The target was FliS, a flagellar export chaperone from Yersinia. The site addressed by the nanobody binder was a helical surface bearing aromatic, aliphatic and charged side chains.

Target sequence: MYNDISQVPYGEIDTISQIVAASPKQLMLTLFSHLTDELIKAKGHIINQRYIHKARSINKCIDILNVMTSSLNFDGDSELATMFSKIYDYCVYRLYDASAKLSVDLITEVETVLQPLHLAWYEIREE

Starting nanobody: QVQLVESGGGLVQAGGSLRLSCAASGITVSDYNMAWYRQDPGKQRALVARIVVVDITIYDDSVKGRFTISRDNAKNTVHLQMNSLKPEDTAVYYCNAEDIKSKVEYWGQGTQVTVSS

Computed backbone of the complex, before any changes:
Amino acid sequence: MYNDISQVPYGEIDTISQIVAASPKQLMLTLFSHLTDELIKAKGHIINQRYIHKARSINKCIDILNVMTSSLNFDGDSELATMFSKIYDYCVYRLYDASAKLSVDLITEVETVLQPLHLAWYEIREE
Amino acid sequence: QVQLVESGGGLVQAGGSLRLSCAASGITVSDYNMAWYRQDPGKQRALVARIVVVDITIYDDSVKGRFTISRDNAKNTVHLQMNSLKPEDTAVYYCNAEDIKSKVEYWGQGTQVTVSS
């Protein structure tokens, strides 16, 4: 079933279920896009001292990372899946640290760590 | 007992290069976040470069394109290649090891880098 991705609301898990009919690549790119948006929001909330909103944005980031982790397929390319799992787990630990320390720099680190993976999904050809 | 021992500092003219080394014992460098920090007189230590999970590297904006962090797992050593050095790079440089889960950190003794014009 075809979904028009331009109609998906930002940042909602239930709107992600509306995209499930799309390809696995498109799902992952949407998850990365939402993750990036929430990371940016979390930095803005820290800068503007909106700590309840910061906690909500950080929690959404962690939920998205957990979804990405649970979507990994270790049966095929287990070395690649293990590498992604390590990176996602690192980001979760760092986000807890960033939240406790109110650190924009640690959130920027998480963005830097995730960027190669995000770019790798853009390069995947769908069959 | 964990030890981090820095070497390779010294005096160099602007535009020159230095290679800092951090020899680790009591930890395996591939299991830790390894970093180089700098300390200016009267200031707190500031991150220069970090090498993290799966050898992803992170740099302070002021050193991007000039400095390269790397690790040699066989020698249990971390390096900072410092090229195109500027007088502003003058500082004491420290090796740091961090366990991301426990948040335990280890520090070296520091090595002086001095860049003259």

Residues were numbered sequentially along each chain, not by an antibody convention. All complex structures were predicted, and effects on binding were computed from them rather than measured.

In the starting model, the binder's CDR2 loop lay against Met83, Lys86, Ile87, Tyr90, Glu109 and Val113 of FliS. CDR1 also reached target Tyr90, while CDR3 met Tyr90, Tyr93, Arg94 and Asp97. Each mutant was built on and compared with the working design, the best nanobody up to that point.

## Mutant V52I+I58S

In CDR2, Val52 rested against target Tyr90, and Ile58 against target Glu109. With V52I+I58S, the nanobody was predicted to bind far worse, and both mutations were dropped. The mutant could not be placed reliably on FliS. Crowding beside the tyrosine or loss of packing at position 58 may have been responsible, but the effects could not be separated.

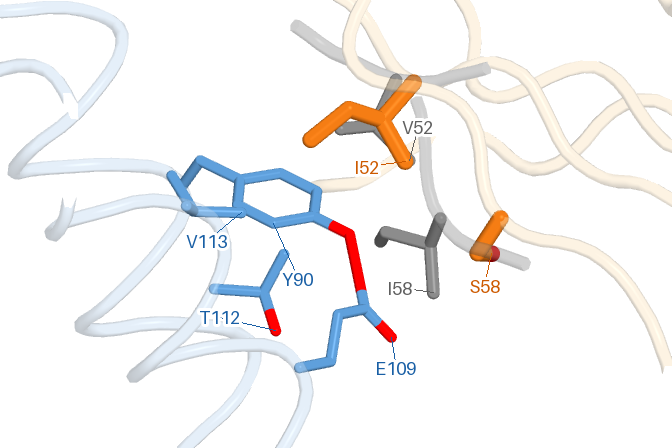
V52I+I58S is shown with old side chains in gray, new ones in orange and target Tyr90, Glu109, Thr112 and Val113 in blue. Here and below, any dashes link polar atoms that lie close in one sampled model; the text counts only contacts that most of the models share.

## Mutant V29I

V29I enlarged a CDR1 valine that had no consistent contact with FliS. The mutation was predicted to be tolerated, with no clear gain, and was not kept. Isoleucine did not engage the target either, which probably explained the neutral result.

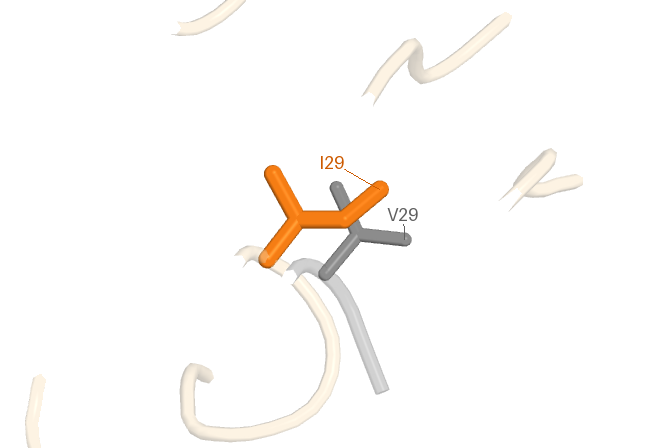
V29I is shown with no target residue near enough to draw.

## Mutant V104E

V104E put a negative charge in CDR3, where Val104 made no lasting contact with the target. Predicted binding was essentially unchanged, and valine was retained. The glutamate found no partner on FliS, so its charge presumably mattered little.

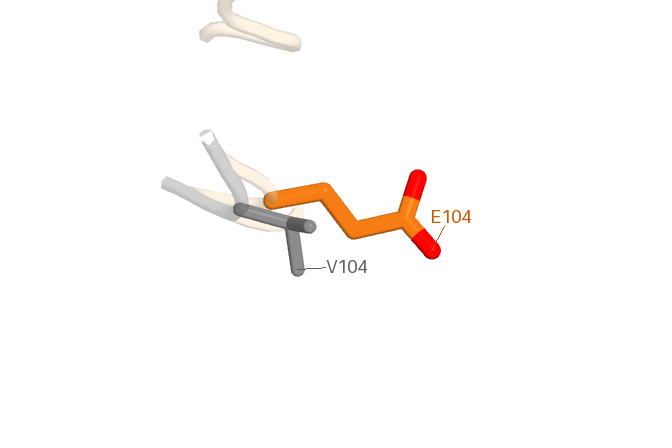
The view of V104E includes no nearby target residues.

## Mutant N33I+V52W

Both mutations altered neighbours of target Tyr90: binder Asn33 hydrogen-bonded to it and lay against it, and Val52 touched it too. The pair was expected to reduce affinity sharply and was discarded. No dependable model of the complex emerged. An isoleucine side chain cannot hydrogen-bond, and tryptophan is much bulkier than valine, so either could have spoiled the fit around the ring.

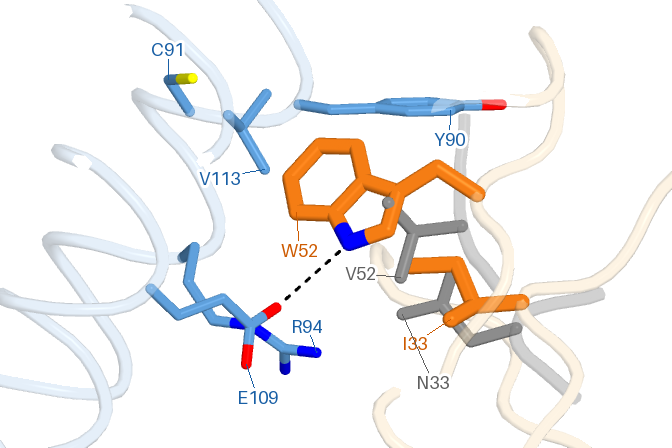
N33I+V52W is shown with target Tyr90, Cys91, Arg94, Glu109 and Val113.

## Mutant V53P+K101R

Binder Val53 contacted Lys86, Ile87 and Tyr90 of FliS, while binder Lys101 lay along target Tyr93. V53P+K101R was predicted to be severely damaging, and the working design stood. Arg101 preserved the tyrosine contact, but Pro53 only grazed target Lys86. Proline, which restricts the backbone and may have reshaped CDR2, was the likelier cause, although it was not tested alone.

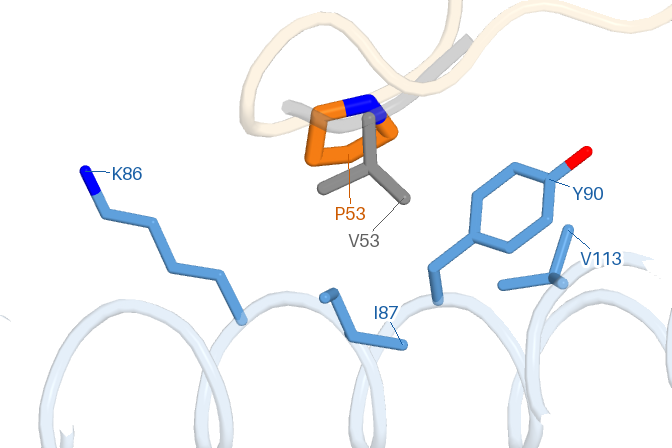
V53P is shown beside target Lys86, Ile87, Tyr90 and Val113.

## Mutant T28S

Thr28 in CDR1 had no regular partner on FliS, and T28S removed its methyl group. The mutant was predicted to bind about as well as the working design and was not adopted. Ser28 likewise made no persistent contact, suggesting that the methyl group contributed little to the interface.

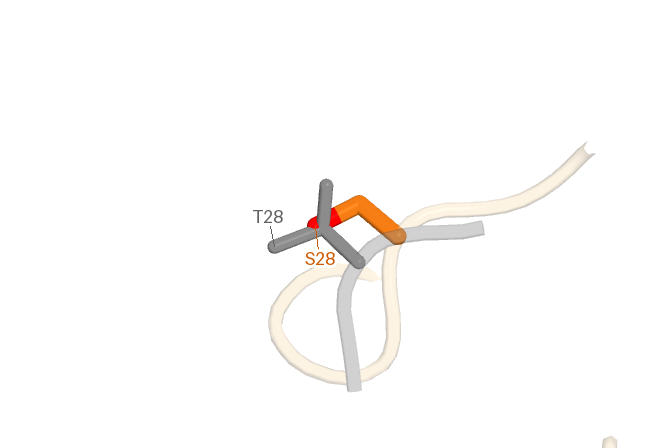
T28S is shown without target residues, as none lay close enough.

## Mutant I56T

I56T placed a smaller, more polar residue in CDR2, where Ile56 touched target Ile87 and Val113. The mutation was expected to enhance affinity and entered the working design. Thr56 kept the contact with target Val113 and exchanged Ile87 for Thr112, while binder Val53 now also reached Val113. Threonine retains a branched shape, and its smaller size may have let the loop settle more closely against this partly polar patch.

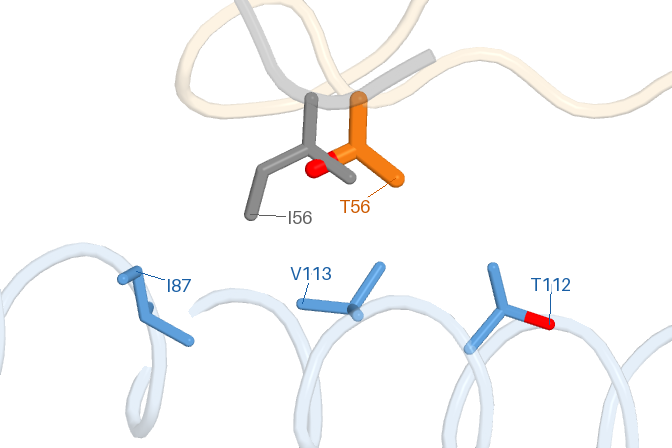
I56T is shown with target Ile87, Thr112 and Val113.

## Mutant E98R

Glu98 in CDR3 formed a salt bridge with target Arg94, although it also sat near the like-charged target Asp97. Reversing its charge with E98R was predicted to be highly damaging, so glutamate stayed. The nanobody adopted a different pose, in which Arg98 touched target Thr36 and paired with Asp37. This suggested that attraction to Arg94 helped to position the binder and outweighed any repulsion from Asp97.

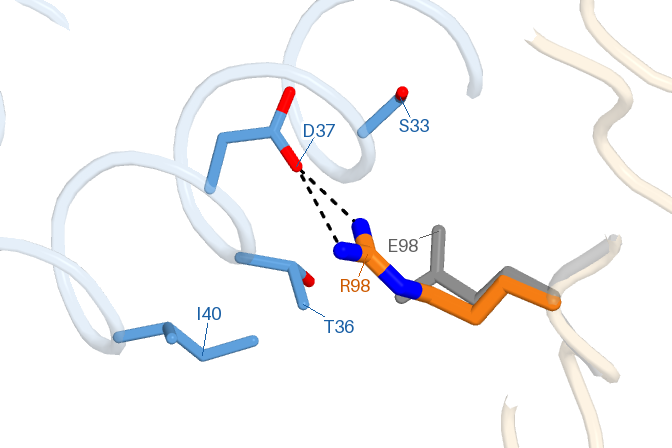
E98R is shown near target Ser33, Thr36, Asp37 and Ile40, with the old binder laid onto the new pose.

## Mutant N33L+E98L

Leucines replaced binder Asn33, the hydrogen-bond partner of target Tyr90, and binder Glu98, the salt-bridge partner of target Arg94. This mutant was predicted to bind much worse and was set aside. Its position on FliS was too uncertain for contacts to be assigned. Leucine can supply neither polar interaction, so the loss of either or both was a plausible cause.

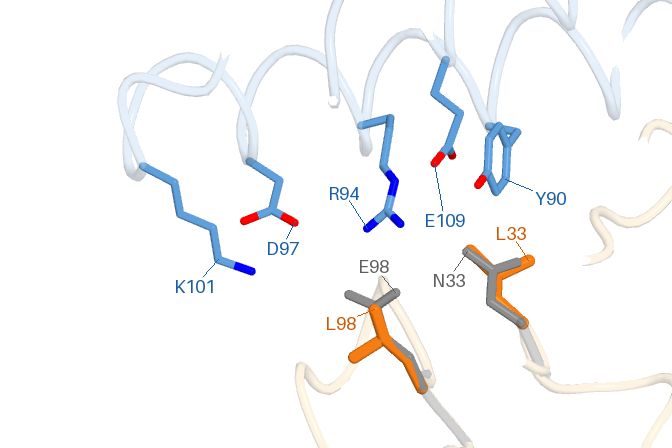
N33L+E98L is laid onto the earlier design's pose, beside target Tyr90, Arg94, Asp97, Lys101 and Glu109.

## Mutant V52T+I100F

Binder Val52 touched target Tyr90, and Ile100 in CDR3 lay against target Tyr90 and Arg94. The V52T+I100F mutant was predicted to bind better, and both mutations were carried forward alongside I56T.

Thr52, similar in size to valine, stayed on target Tyr90, while Phe100 contacted both Tyr90 and Tyr93. Binder Val54 gained contacts with target Tyr90 and Val113, whereas binder Val53 lost those with Lys86, Ile87 and Val113. The salt bridge from binder Lys103 to target Asp97, seen in the starting model, was regained. A phenyl ring plausibly suited the neighbouring tyrosines, but neither mutation could be credited alone.

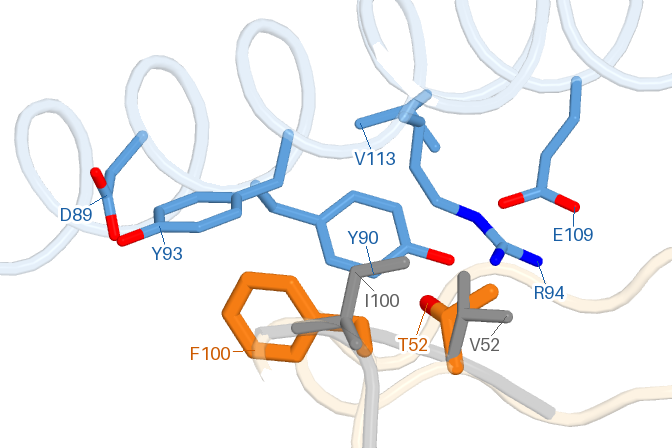
V52T+I100F is shown with target Asp89, Tyr90, Tyr93, Arg94, Glu109 and Val113.

## Mutant N33T+I58L

Binder Asn33 still hydrogen-bonded to target Tyr90, and binder Ile58 by now touched target Thr112 as well as Glu109. N33T+I58L was expected to reduce affinity and was not retained. Leu58 kept the same partners, but Thr33 lost the hydrogen bond and only brushed the tyrosine. Threonine may have been too short to stand in for asparagine, though the altered branching at position 58 could also have contributed.

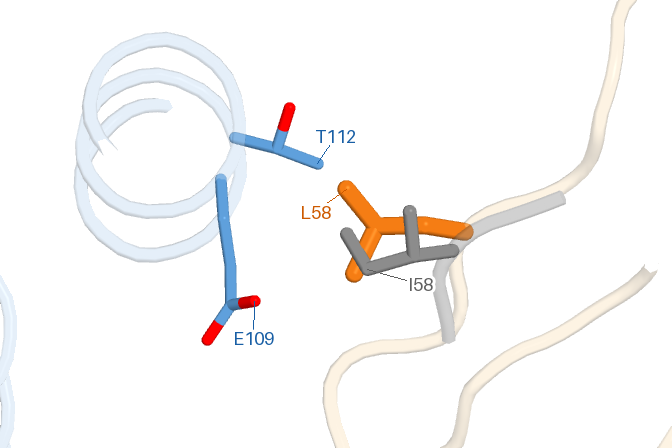
I58L is shown next to target Glu109 and Thr112.

## Mutant N33S+R50G

N33S shortened the hydrogen-bond partner of target Tyr90. R50G removed a CDR2 side chain that formed a salt bridge with target Glu109 while lying near the like-charged target Arg94. Together they were predicted to be very damaging, leaving the working design unchanged.

Ser33 scarcely reached the tyrosine, and Gly50 made no stable contact. In CDR3, Glu98 lost its salt bridge to target Arg94, and Lys103 lost its packing against target Asp97 and came near the positive charge of Arg94. Trimming these side chains therefore appeared to unsettle the wider charged network.

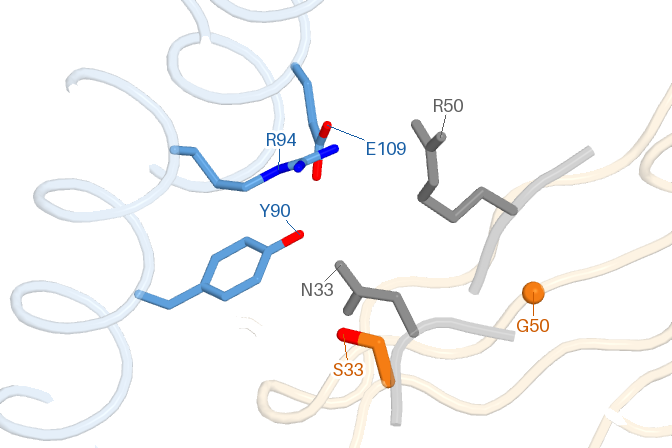
N33S+R50G is shown with target Tyr90, Arg94 and Glu109.

## Mutant E98W

E98W substituted a large, neutral ring system for the glutamate that paired with target Arg94. A steep fall in affinity was predicted, and the mutation was rejected. Trp98 lay against Arg94 without a salt bridge, and binder Lys103 no longer packed against target Asp97. As with arginine and leucine here, the missing negative charge offered the simplest explanation.

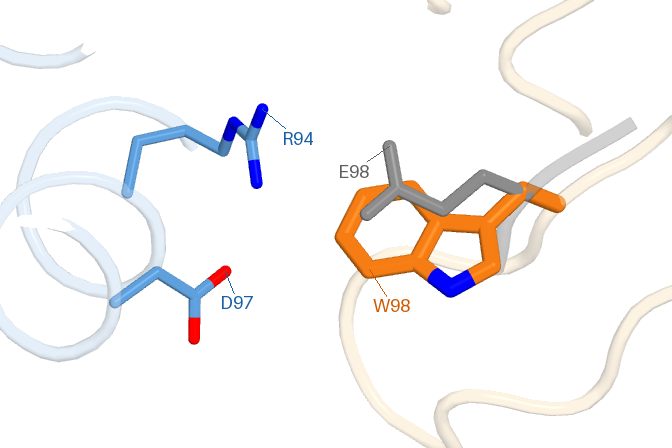
E98W is shown beside target Arg94 and Asp97.

## Mutant K103R

Binder Lys103 lay against target Asp97 and formed a salt bridge with it. K103R was predicted to be neutral for binding, so lysine remained. Arg103 reproduced both interactions, suggesting that either positive side chain could serve.

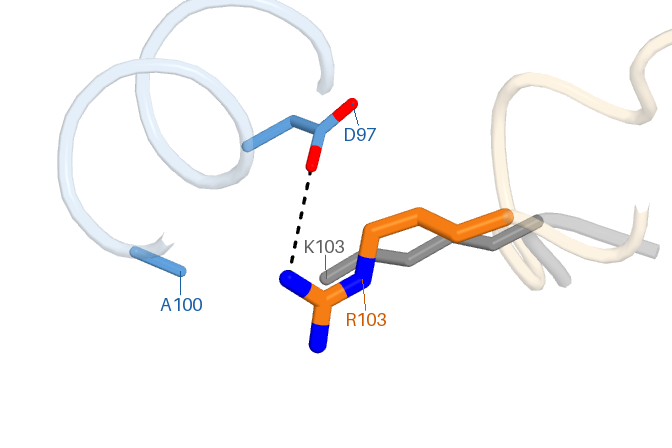
K103R is shown with target Asp97 and Ala100.

## Mutant I58F

I58F introduced an aromatic ring where binder Ile58 met target Glu109 and Thr112. The mutant was predicted to bind worse and was not carried forward. Phe58 touched the same residues, so the contacts did not explain the decline. A preference for isoleucine's shape would be consistent with this result and with the mutants containing I58S and I58L.

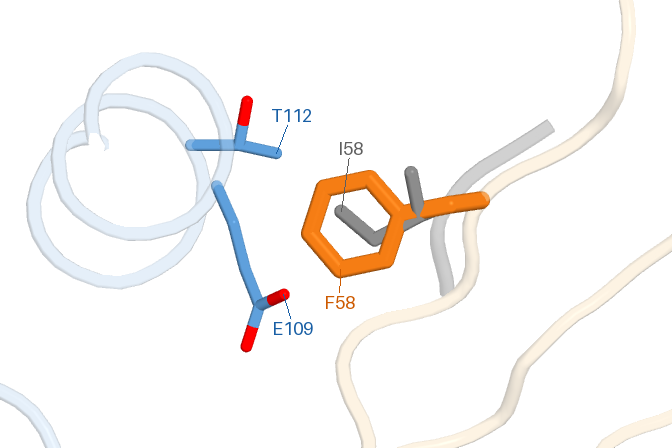
I58F is shown against target Glu109 and Thr112.

## The final design and what the predictions favored

The best design carried V52T+I56T+I100F. It was predicted to bind far better than the starting nanobody, and its interface was modelled with confidence.

Final nanobody: QVQLVESGGGLVQAGGSLRLSCAASGITVSDYNMAWYRQDPGKQRALVARITVVDTTIYDDSVKGRFTISRDNAKNTVHLQMNSLKPEDTAVYYCNAEDFKSKVEYWGQGTQVTVSS

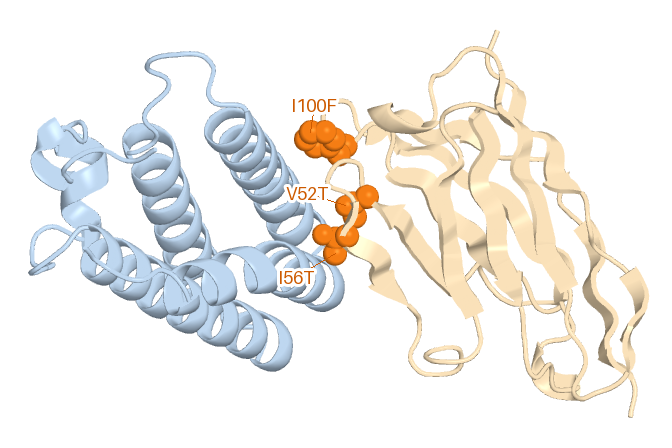
The whole final complex is shown with FliS in pale blue, the nanobody in pale orange and the side chains of V52T+I56T+I100F as orange spheres.

The modelled interface centred on target Tyr90, surrounded by binder Asn33, Thr52, Val53, Val54 and Phe100. Here the predictions favored a hydrogen-bonding asparagine at 33 and, as a pair, a compact threonine at 52 and an aromatic ring at 100 that also reached target Tyr93. Towards target Glu109, Thr112 and Val113, they favored threonine at binder position 56 and isoleucine at 58. Complementary charges completed the site: binder Glu98 paired with target Arg94, Arg50 with target Glu109, Lys101 with target Asp89, and lysine or arginine at 103 with target Asp97.

The predictions argued most directly against removing the negative charge at binder position 98 and, less strongly, against phenylalanine at 58. On the evidence of paired mutations only, they also disfavored replacing Asn33, enlarging residue 52, removing the Arg50 side chain and placing proline at 53. Mutations at binder positions 28, 29 and 104, which did not engage FliS, offered no predicted benefit.